Client: My binder covers a mostly helical surface of a DUF86 domain-containing protein from Methanospirillum, where charged and polar side chains surround a nonpolar patch.

The target sequence is: MRSWILYLHDINEAISLISEFIDDLTLEEFSHDKKTMSAVRDQIMIIGEAVNHLPNEILSEYPGIPWRDIVGMRNVLVHSYFRTDPELLFLVATERLVSLSPIIISMISKYSP

The starting design, a 67-residue minibinder, is: SNGDSVTTLYLKRKFPDAPDLKEPGEELDDLEDEMSEEEMDEFFAELDEVRTVDEFRALVRKFRARQ

Computed backbone of the complex, before any changes:
């Protein structure tokens, strides 16, 4: 088994958890839910760390995926003093990361023994 | 959602009246590739006090010079 495939599973699981944590919350509800915001931010951190462990060869096979943007979004959301920027966090969680799920699942299928 | 990177969107929220933040966003992404987690904490803590794009670019140059 290729050890880096486990990081694809980490990404997929983190995206699934983000969807579960947000559920049907509106931005207004999310903005006042500090526990959920913190949980989502932690999952984004896991996603970015997992992407950093993927081989460059694999990243290059998927040039349509904005791998640098995924790492950049983690860096901004984890390290900024305003870690509670709810509009940006909500956009990342509900729009940018969820759209990755089908591709990550396909990669797991392709590279798993 | 409109094709901008999350880094560029972050800069747009920080500098809402500034034109064309795509190049500054790319500059930050490039710097982040060179920084440790500790350096990123320091950079973003200082960035919180930055009010203009010119100050932002100066901060990027400061941290890039350390590398």
């Amino acid at each position: 088994m290729r050890s880096w495939i486990l990081y694809l599973h980490d990404i997929n699981e983190a995206i699934s958890l983000i969807s579960e944590f947000i559920d049907d919350l509106t931005l207004e509800e999310f903005s006042h839910d500090k526990k959920t915001m913190s949980a989502v931010r932690d999952q984004i951190m896991i996603i970015g760390e997992a992407v950093n462990h993927l081989p460059n060869e694999i990243l290059s096979e998927y040039p349509g995926i904005p791998w640098r943007d995924i790492v950049g979004m983690r860096n901004v959301l984890v390290h900024s003093y305003f870690r509670t920027d709810p509009e940006l966090l909500f956009l990342v969680a509900t729009e940018r990361l969820v759209s990755l799920s089908p591709i990550i699942i396909s990669m797991i299928s392709k590279y798993s023994p | 959602s409109n094709g901008d990177s999350v880094t560029t969107l972050y800069l747009k929220r920080k500098f809402p009246d500034a034109p064309d933040l795509k190049e500054p966003g790319e500059e930050l992404d490039d710097l982040e590739d060179e920084m440790s987690e500790e350096e990123m904490d320091e950079f973003f803590a200082e960035l919180d006090e930055v009010r203009t794009v010119d100050e932002f670019r100066a901060l990027v140059r400061k941290f890039r010079a350390r590398q």

Consultant: All structures and binding effects here are computed, not measured. Residues numbered 68 and above are the target's; lower numbers are the binder's unless marked otherwise.

Client: How does V6E, L9I, R13Y affect binding?

Consultant: Predicted binding is greatly reduced, with no reliable placement on the target. In helix 1, V6 sits against D69, M73, L88 and V92, L9 touches L88, and R13 forms salt bridges with D85 and E87. The variant probably suffers from putting charge in a nonpolar patch and removing it beside the acids.

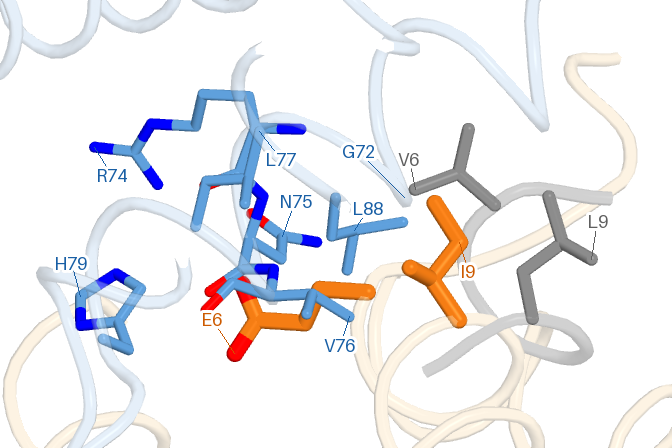
V6E and L9I laid onto the earlier pose near V76 and L88, with old side chains gray, new ones orange and target residues blue. Each close-up shows one of several predicted models, with close polar atoms joined by dashes; the description keeps to bonds found in a majority of the models.

Client: Is V6E, D30G, D48L affinity-enhancing, affinity-reducing or neutral?

Consultant: Strongly affinity-reducing in the prediction, and the pose is uncertain. Besides changing V6, it removes the acid at D30 in helix 2, which pairs with R68, and replaces D48 in helix 3, which rests on F82. Glycine may also loosen the helix.

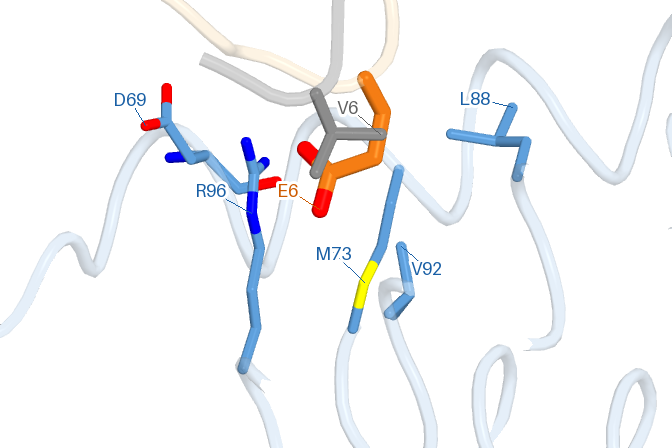
V6E with target D69, M73, L88 and V92.

Client: Does V6D, M40S, D48E make the binder less effective?

Consultant: Yes, far less, as modelled, with no dependable pose. Aspartate at 6 would face the like-charged D69, and serine is probably too short to cover N75 and H79 as M40 does. The effect of D48E cannot be separated out.

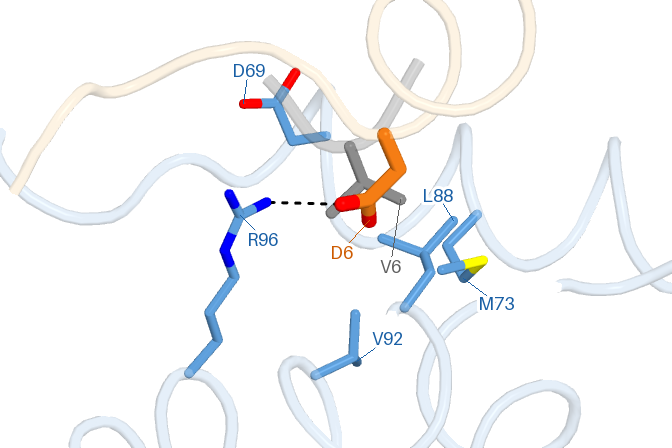
V6D with target D69, M73 and L88.

Client: Is L9V, D30T, F44L a downgrade?

Consultant: Yes, a large predicted downgrade that leaves the docking unresolved. F44 in helix 3 lies across N75, V76, H79 and S80. Smaller side chains at 44 and 9 may cover less surface, while threonine cannot keep D30's salt bridge.

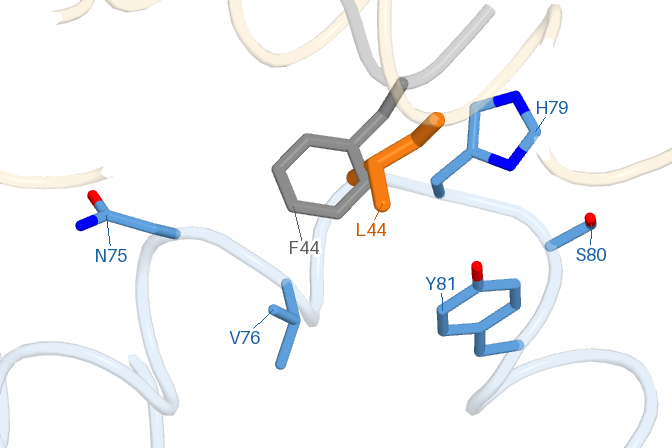
F44L with target N75, V76, H79 and S80.

Client: Is S1K, D33Y, F44Q stronger or weaker?

Consultant: Much weaker by prediction, with no trustworthy arrangement. S1, at the binder's tip, only grazes R96. The likelier costs are losing D33's salt bridge to R68 and exchanging the F44 ring for a polar amide.

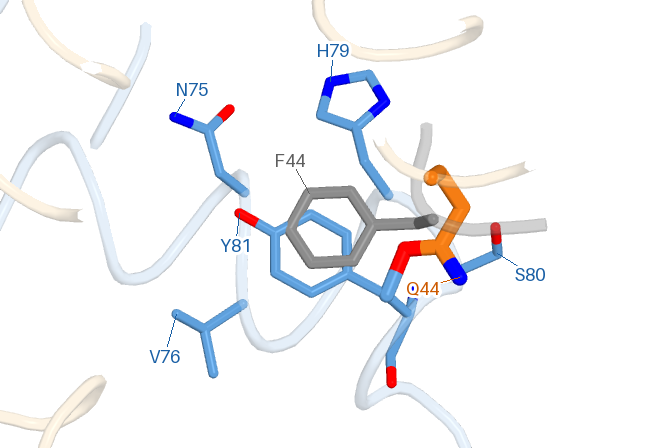
F44Q with target V76, H79 and S80.

Client: Does R13M, E37A, F44S undermine what the design does well?

Consultant: Yes, severely, in a model with no settled pose. E37 in helix 3 pairs with R74 and hydrogen-bonds to H79. Alanine can do neither, methionine lacks R13's charge, and serine lacks F44's bulk, so any of them could contribute.

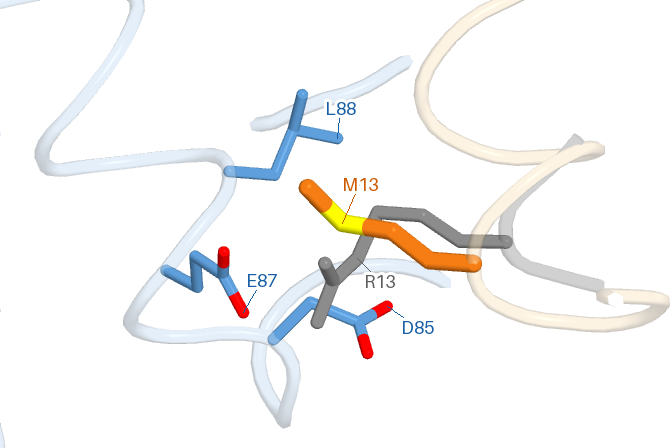
R13M with target D85, E87 and L88.

Client: What does Y10R, D41R, D48E do to binding?

Consultant: Computed binding falls sharply, and the placement is unreliable. Y10 in helix 1 nestles against V76, S80 and L88, a setting that probably suits a ring better than a charge. D41R also replaces a hydrogen-bond partner of H79.

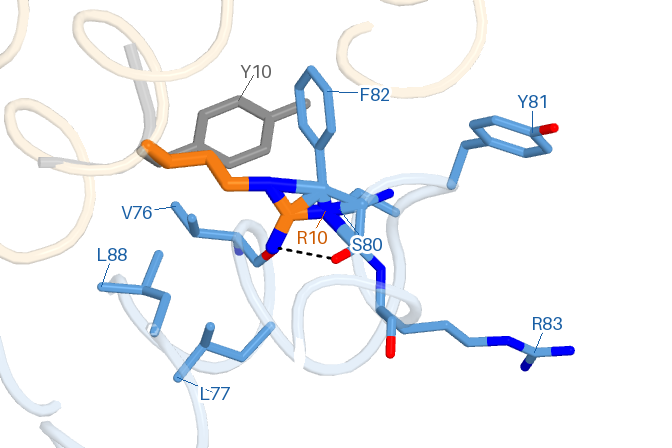
Y10R with target V76, S80 and L88.

Client: How would you categorise R13Y, E32D, E37S?

Consultant: As strongly affinity-reducing, by prediction, with no clear docking. The charges that pair R13 with D85 and E87, and E37 with R74, are gone. In helix 2, aspartate may also be too short for E32's hydrogen bond to N75.

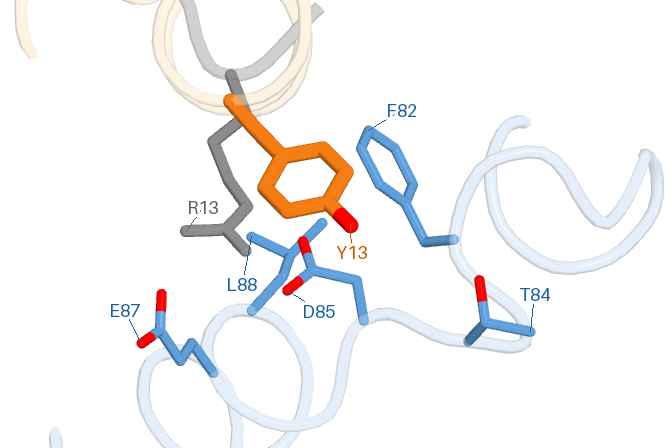
R13Y with target D85 and E87.

Client: Does D29S, E32L, L47M leave the binder less effective?

Consultant: No, it is predicted to be far more effective, and becomes the best design so far. S29 keeps the backbone hydrogen bond to R68, L32 gives up the one to N75 and only brushes it, and position 47 still has no lasting target contact. V6 trades V92 for V76, and R13 gains F82. These contacts don't explain so large a gain, though shedding acids from a very acidic helix might help.

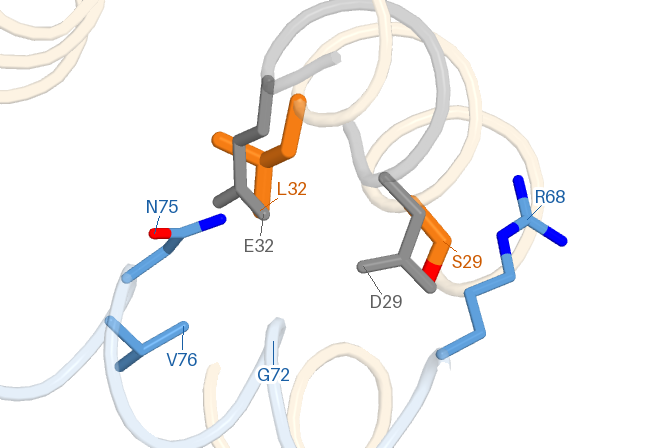
E32L and D29S with target R68 and N75.

Client: With those carried forward, is S5V, Y10E, L32M a step down?

Consultant: Yes, a steep one in the model, which cannot place it with confidence. S5 only skims D69 and R96, as L32 does N75. Y10 now rests on V76 and F82, so a charge there seems the likeliest problem.

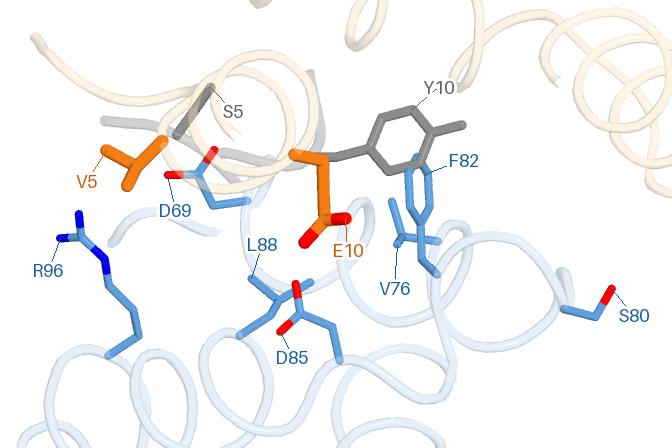
Y10E and S5V with target V76, F82, D69 and R96.

Client: Is Y10H, L32I, M40R stronger or weaker than the best design so far?

Consultant: Its predicted binding is much weaker. H10 keeps V76 but loses F82, as does R13, while I32 settles against N75. R40 still covers N75 and H79, but brings positive charge close to R74, suggesting repulsion.

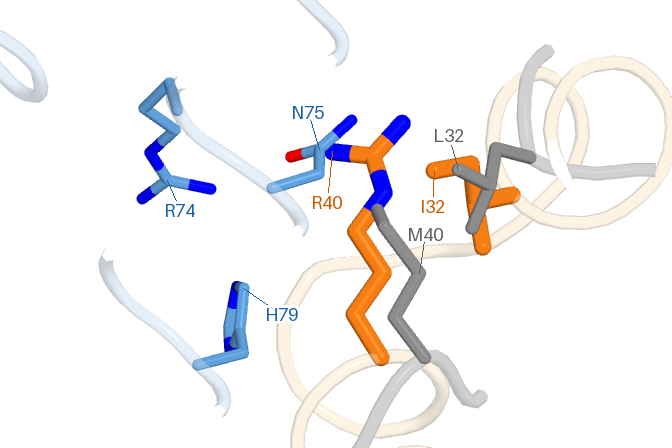
M40R and L32I with target R74, N75 and H79.

Client: Does V6K, D30A, F44Y undercut the design?

Consultant: Yes, heavily, by prediction, and no pose is dependable. Lysine puts charge where V6 meets M73 and V76, and alanine drops a salt bridge to R68. Tyrosine keeps a ring at 44, but its own effect is hidden by the other replacements.

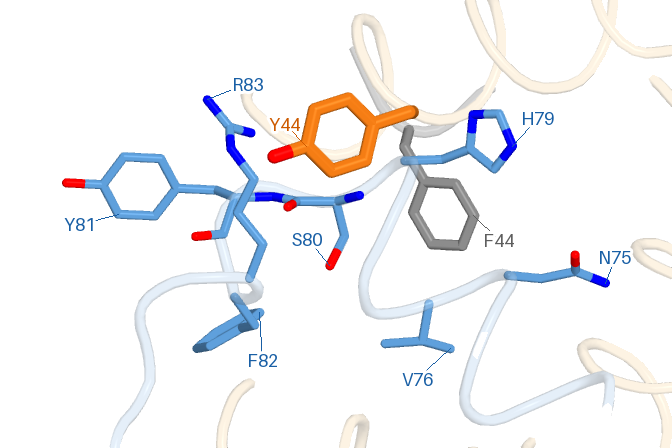
F44Y laid onto the earlier pose near target V76, H79 and S80.

Client: What is the binding consequence of E34I, E39Q, D48E?

Consultant: Enhanced binding is predicted, making this the best design so far. D48 only grazes Y81, whereas the longer E48 lies against R83 and forms a salt bridge. Positions 34 and 39 make no persistent target contact before or after. V6 regains V92 and L32 settles on N75, while R13 leaves F82. The new salt bridge is a plausible cause, but it is not tested alone.

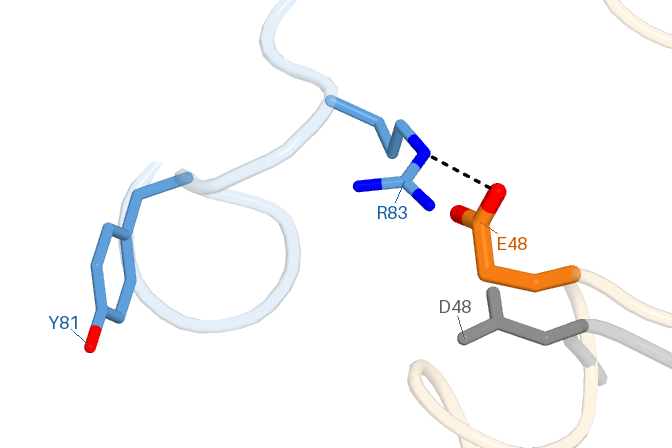
D48E with target Y81 and R83.

Client: Building on that design, how does V6Y, L9Q, F44T classify?

Consultant: Strongly affinity-reducing, as computed, with the pose in doubt. Tyrosine may crowd V6's niche, glutamine is polar where L9 meets L88 and L91, and threonine offers much less surface than F44.

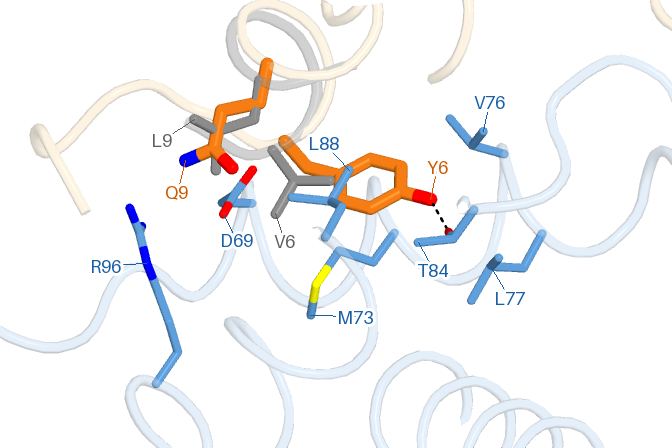
V6Y and L9Q with target M73, V76 and L88.

Client: Is the binder less effective with R13A, D33K, E48D?

Consultant: Yes, far less in the prediction. A13 loses the salt bridges to D85 and E87, and K33 no longer engages R68. D48 still pairs with R83, which points toward the other replacements. New contacts from V6 to L88 and S29 to R68 apparently cannot compensate.

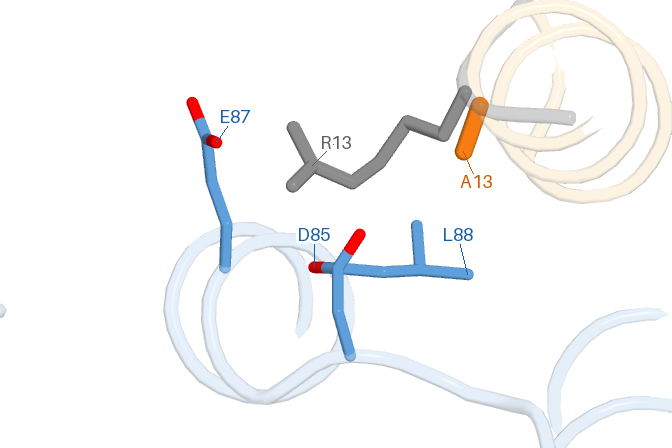
R13A with target D85 and E87.

Client: Should D4K, Y10G, E37Q count as a downgrade?

Consultant: Yes, a major predicted one, without a credible pose. D4, in the opening loop, hydrogen-bonds to R96 through its backbone, and lysine would put like charge nearby. Glycine removes Y10's contact with V76. Glutamine would ease E37's closeness to target E49, but forfeits the salt bridge to R74.

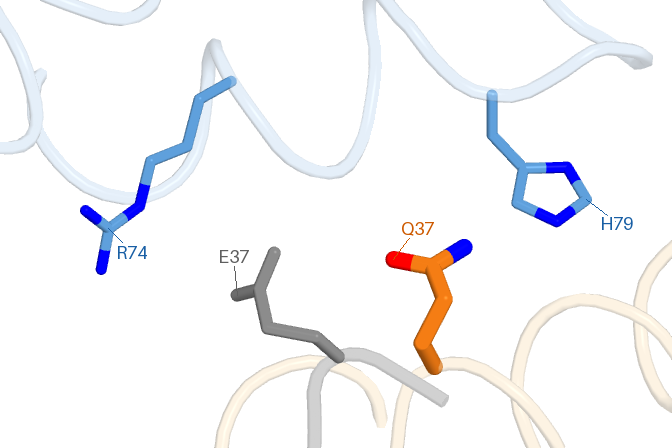
E37Q with target R74 and H79.

Client: Is V6M, M40K, E48D stronger or weaker?

Consultant: Weaker, as modelled. M6 keeps D69, M73 and V76, and swaps V92 for G72 and L88. Meanwhile L9 leaves L88 and R13 lies less closely against D85 and E87, perhaps because methionine displaces helix 1. K40 hydrogen-bonds to N75 but sits near R74's like charge, and D48 loses R83.

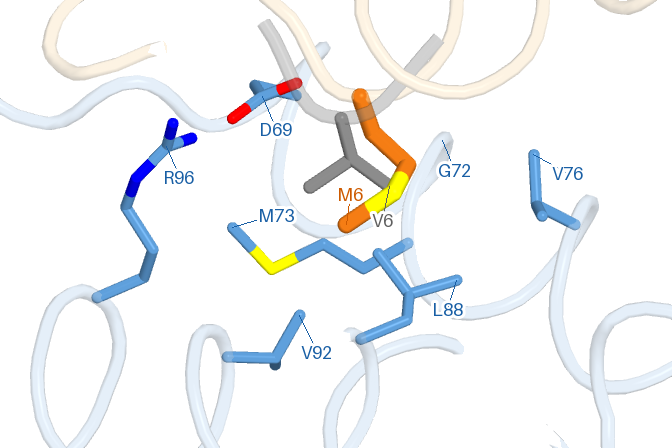
V6M with target G72, M73, V76 and L88.

Client: Does E26R, L32I, D41T erode the design's strengths?

Consultant: Yes, predicted binding drops a long way. E26 in helix 2 pairs with R68, while R26 finds no stable partner. I32 keeps N75 and T41 keeps the hydrogen bond to H79, so the charge reversal is the main suspect. V6 also loses V92, and F44 loses V76.

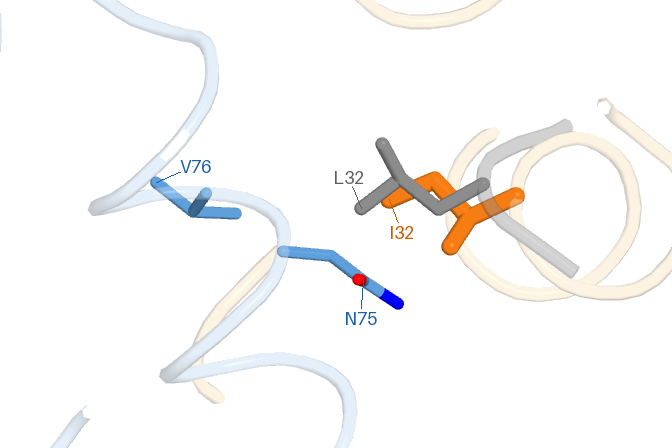
L32I with target N75 and V76.

Client: What happens to binding with E26P, L32F, F44L?

Consultant: It is greatly reduced in the prediction. P26 loses the salt bridge to R68, and L44 keeps H79 but not V76 or S80. E37 also lies less snugly on H79. F32 reaches V76 and V6 gains L88, but these additions seem insufficient.

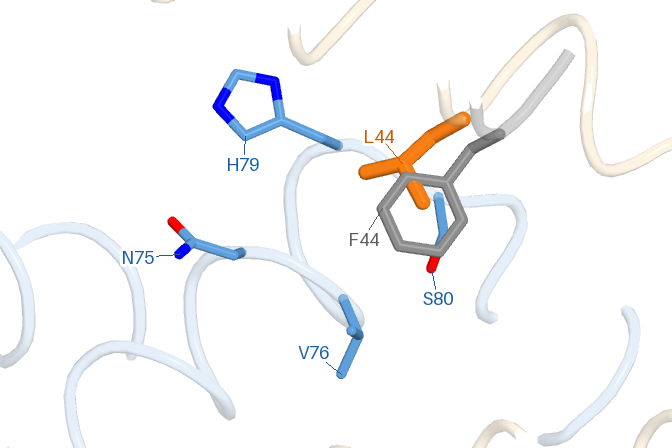
F44L with target V76, H79 and S80.

Client: Which design is best overall, and what does this target want?

Consultant: The best carries D29S, E32L, E34I, E39Q, L47M and D48E. It is predicted to bind far better than the start, with a confidently modelled interface.

Its sequence is: SNGDSVTTLYLKRKFPDAPDLKEPGEELSDLLDIMSEEQMDEFFAEMEEVRTVDEFRALVRKFRARQ

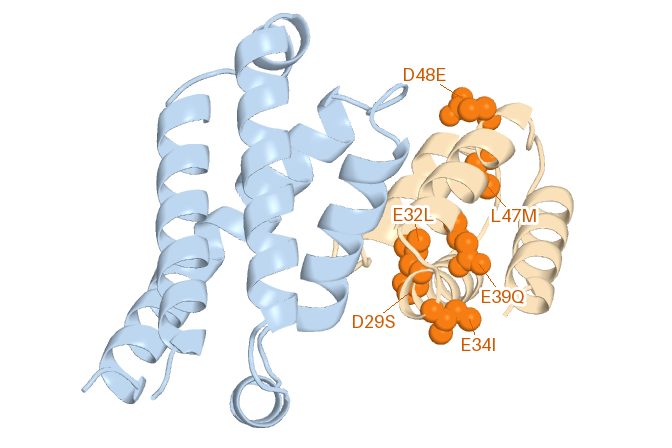
The final complex, with the target pale blue, the binder pale orange and side chains that differ from the start as orange spheres.

Consultant: Since the replacements come in groups, each position's role is an inference. The predictions favor a nonpolar centre: compact V6 against M73, V76 and V92, L9 against L88 and L91, Y10 on V76, and F44 across V76, H79 and S80. Uncharged L32 and M40 cover N75, with M40 also on H79.

Around that centre, they favor complementary charges: acids at 26, 30 and 33 for R68, E37 for R74, E48 for R83, and R13 for D85 and E87. D41 hydrogen-bonds to H79, and the backbone at 1, 4 and 6 bonds to R96 or D69.

They disfavor charge or extra bulk at 6, charge at 10, smaller side chains at 44, positive charge at 40 beside R74, and removing or reversing the charges that form the salt bridges.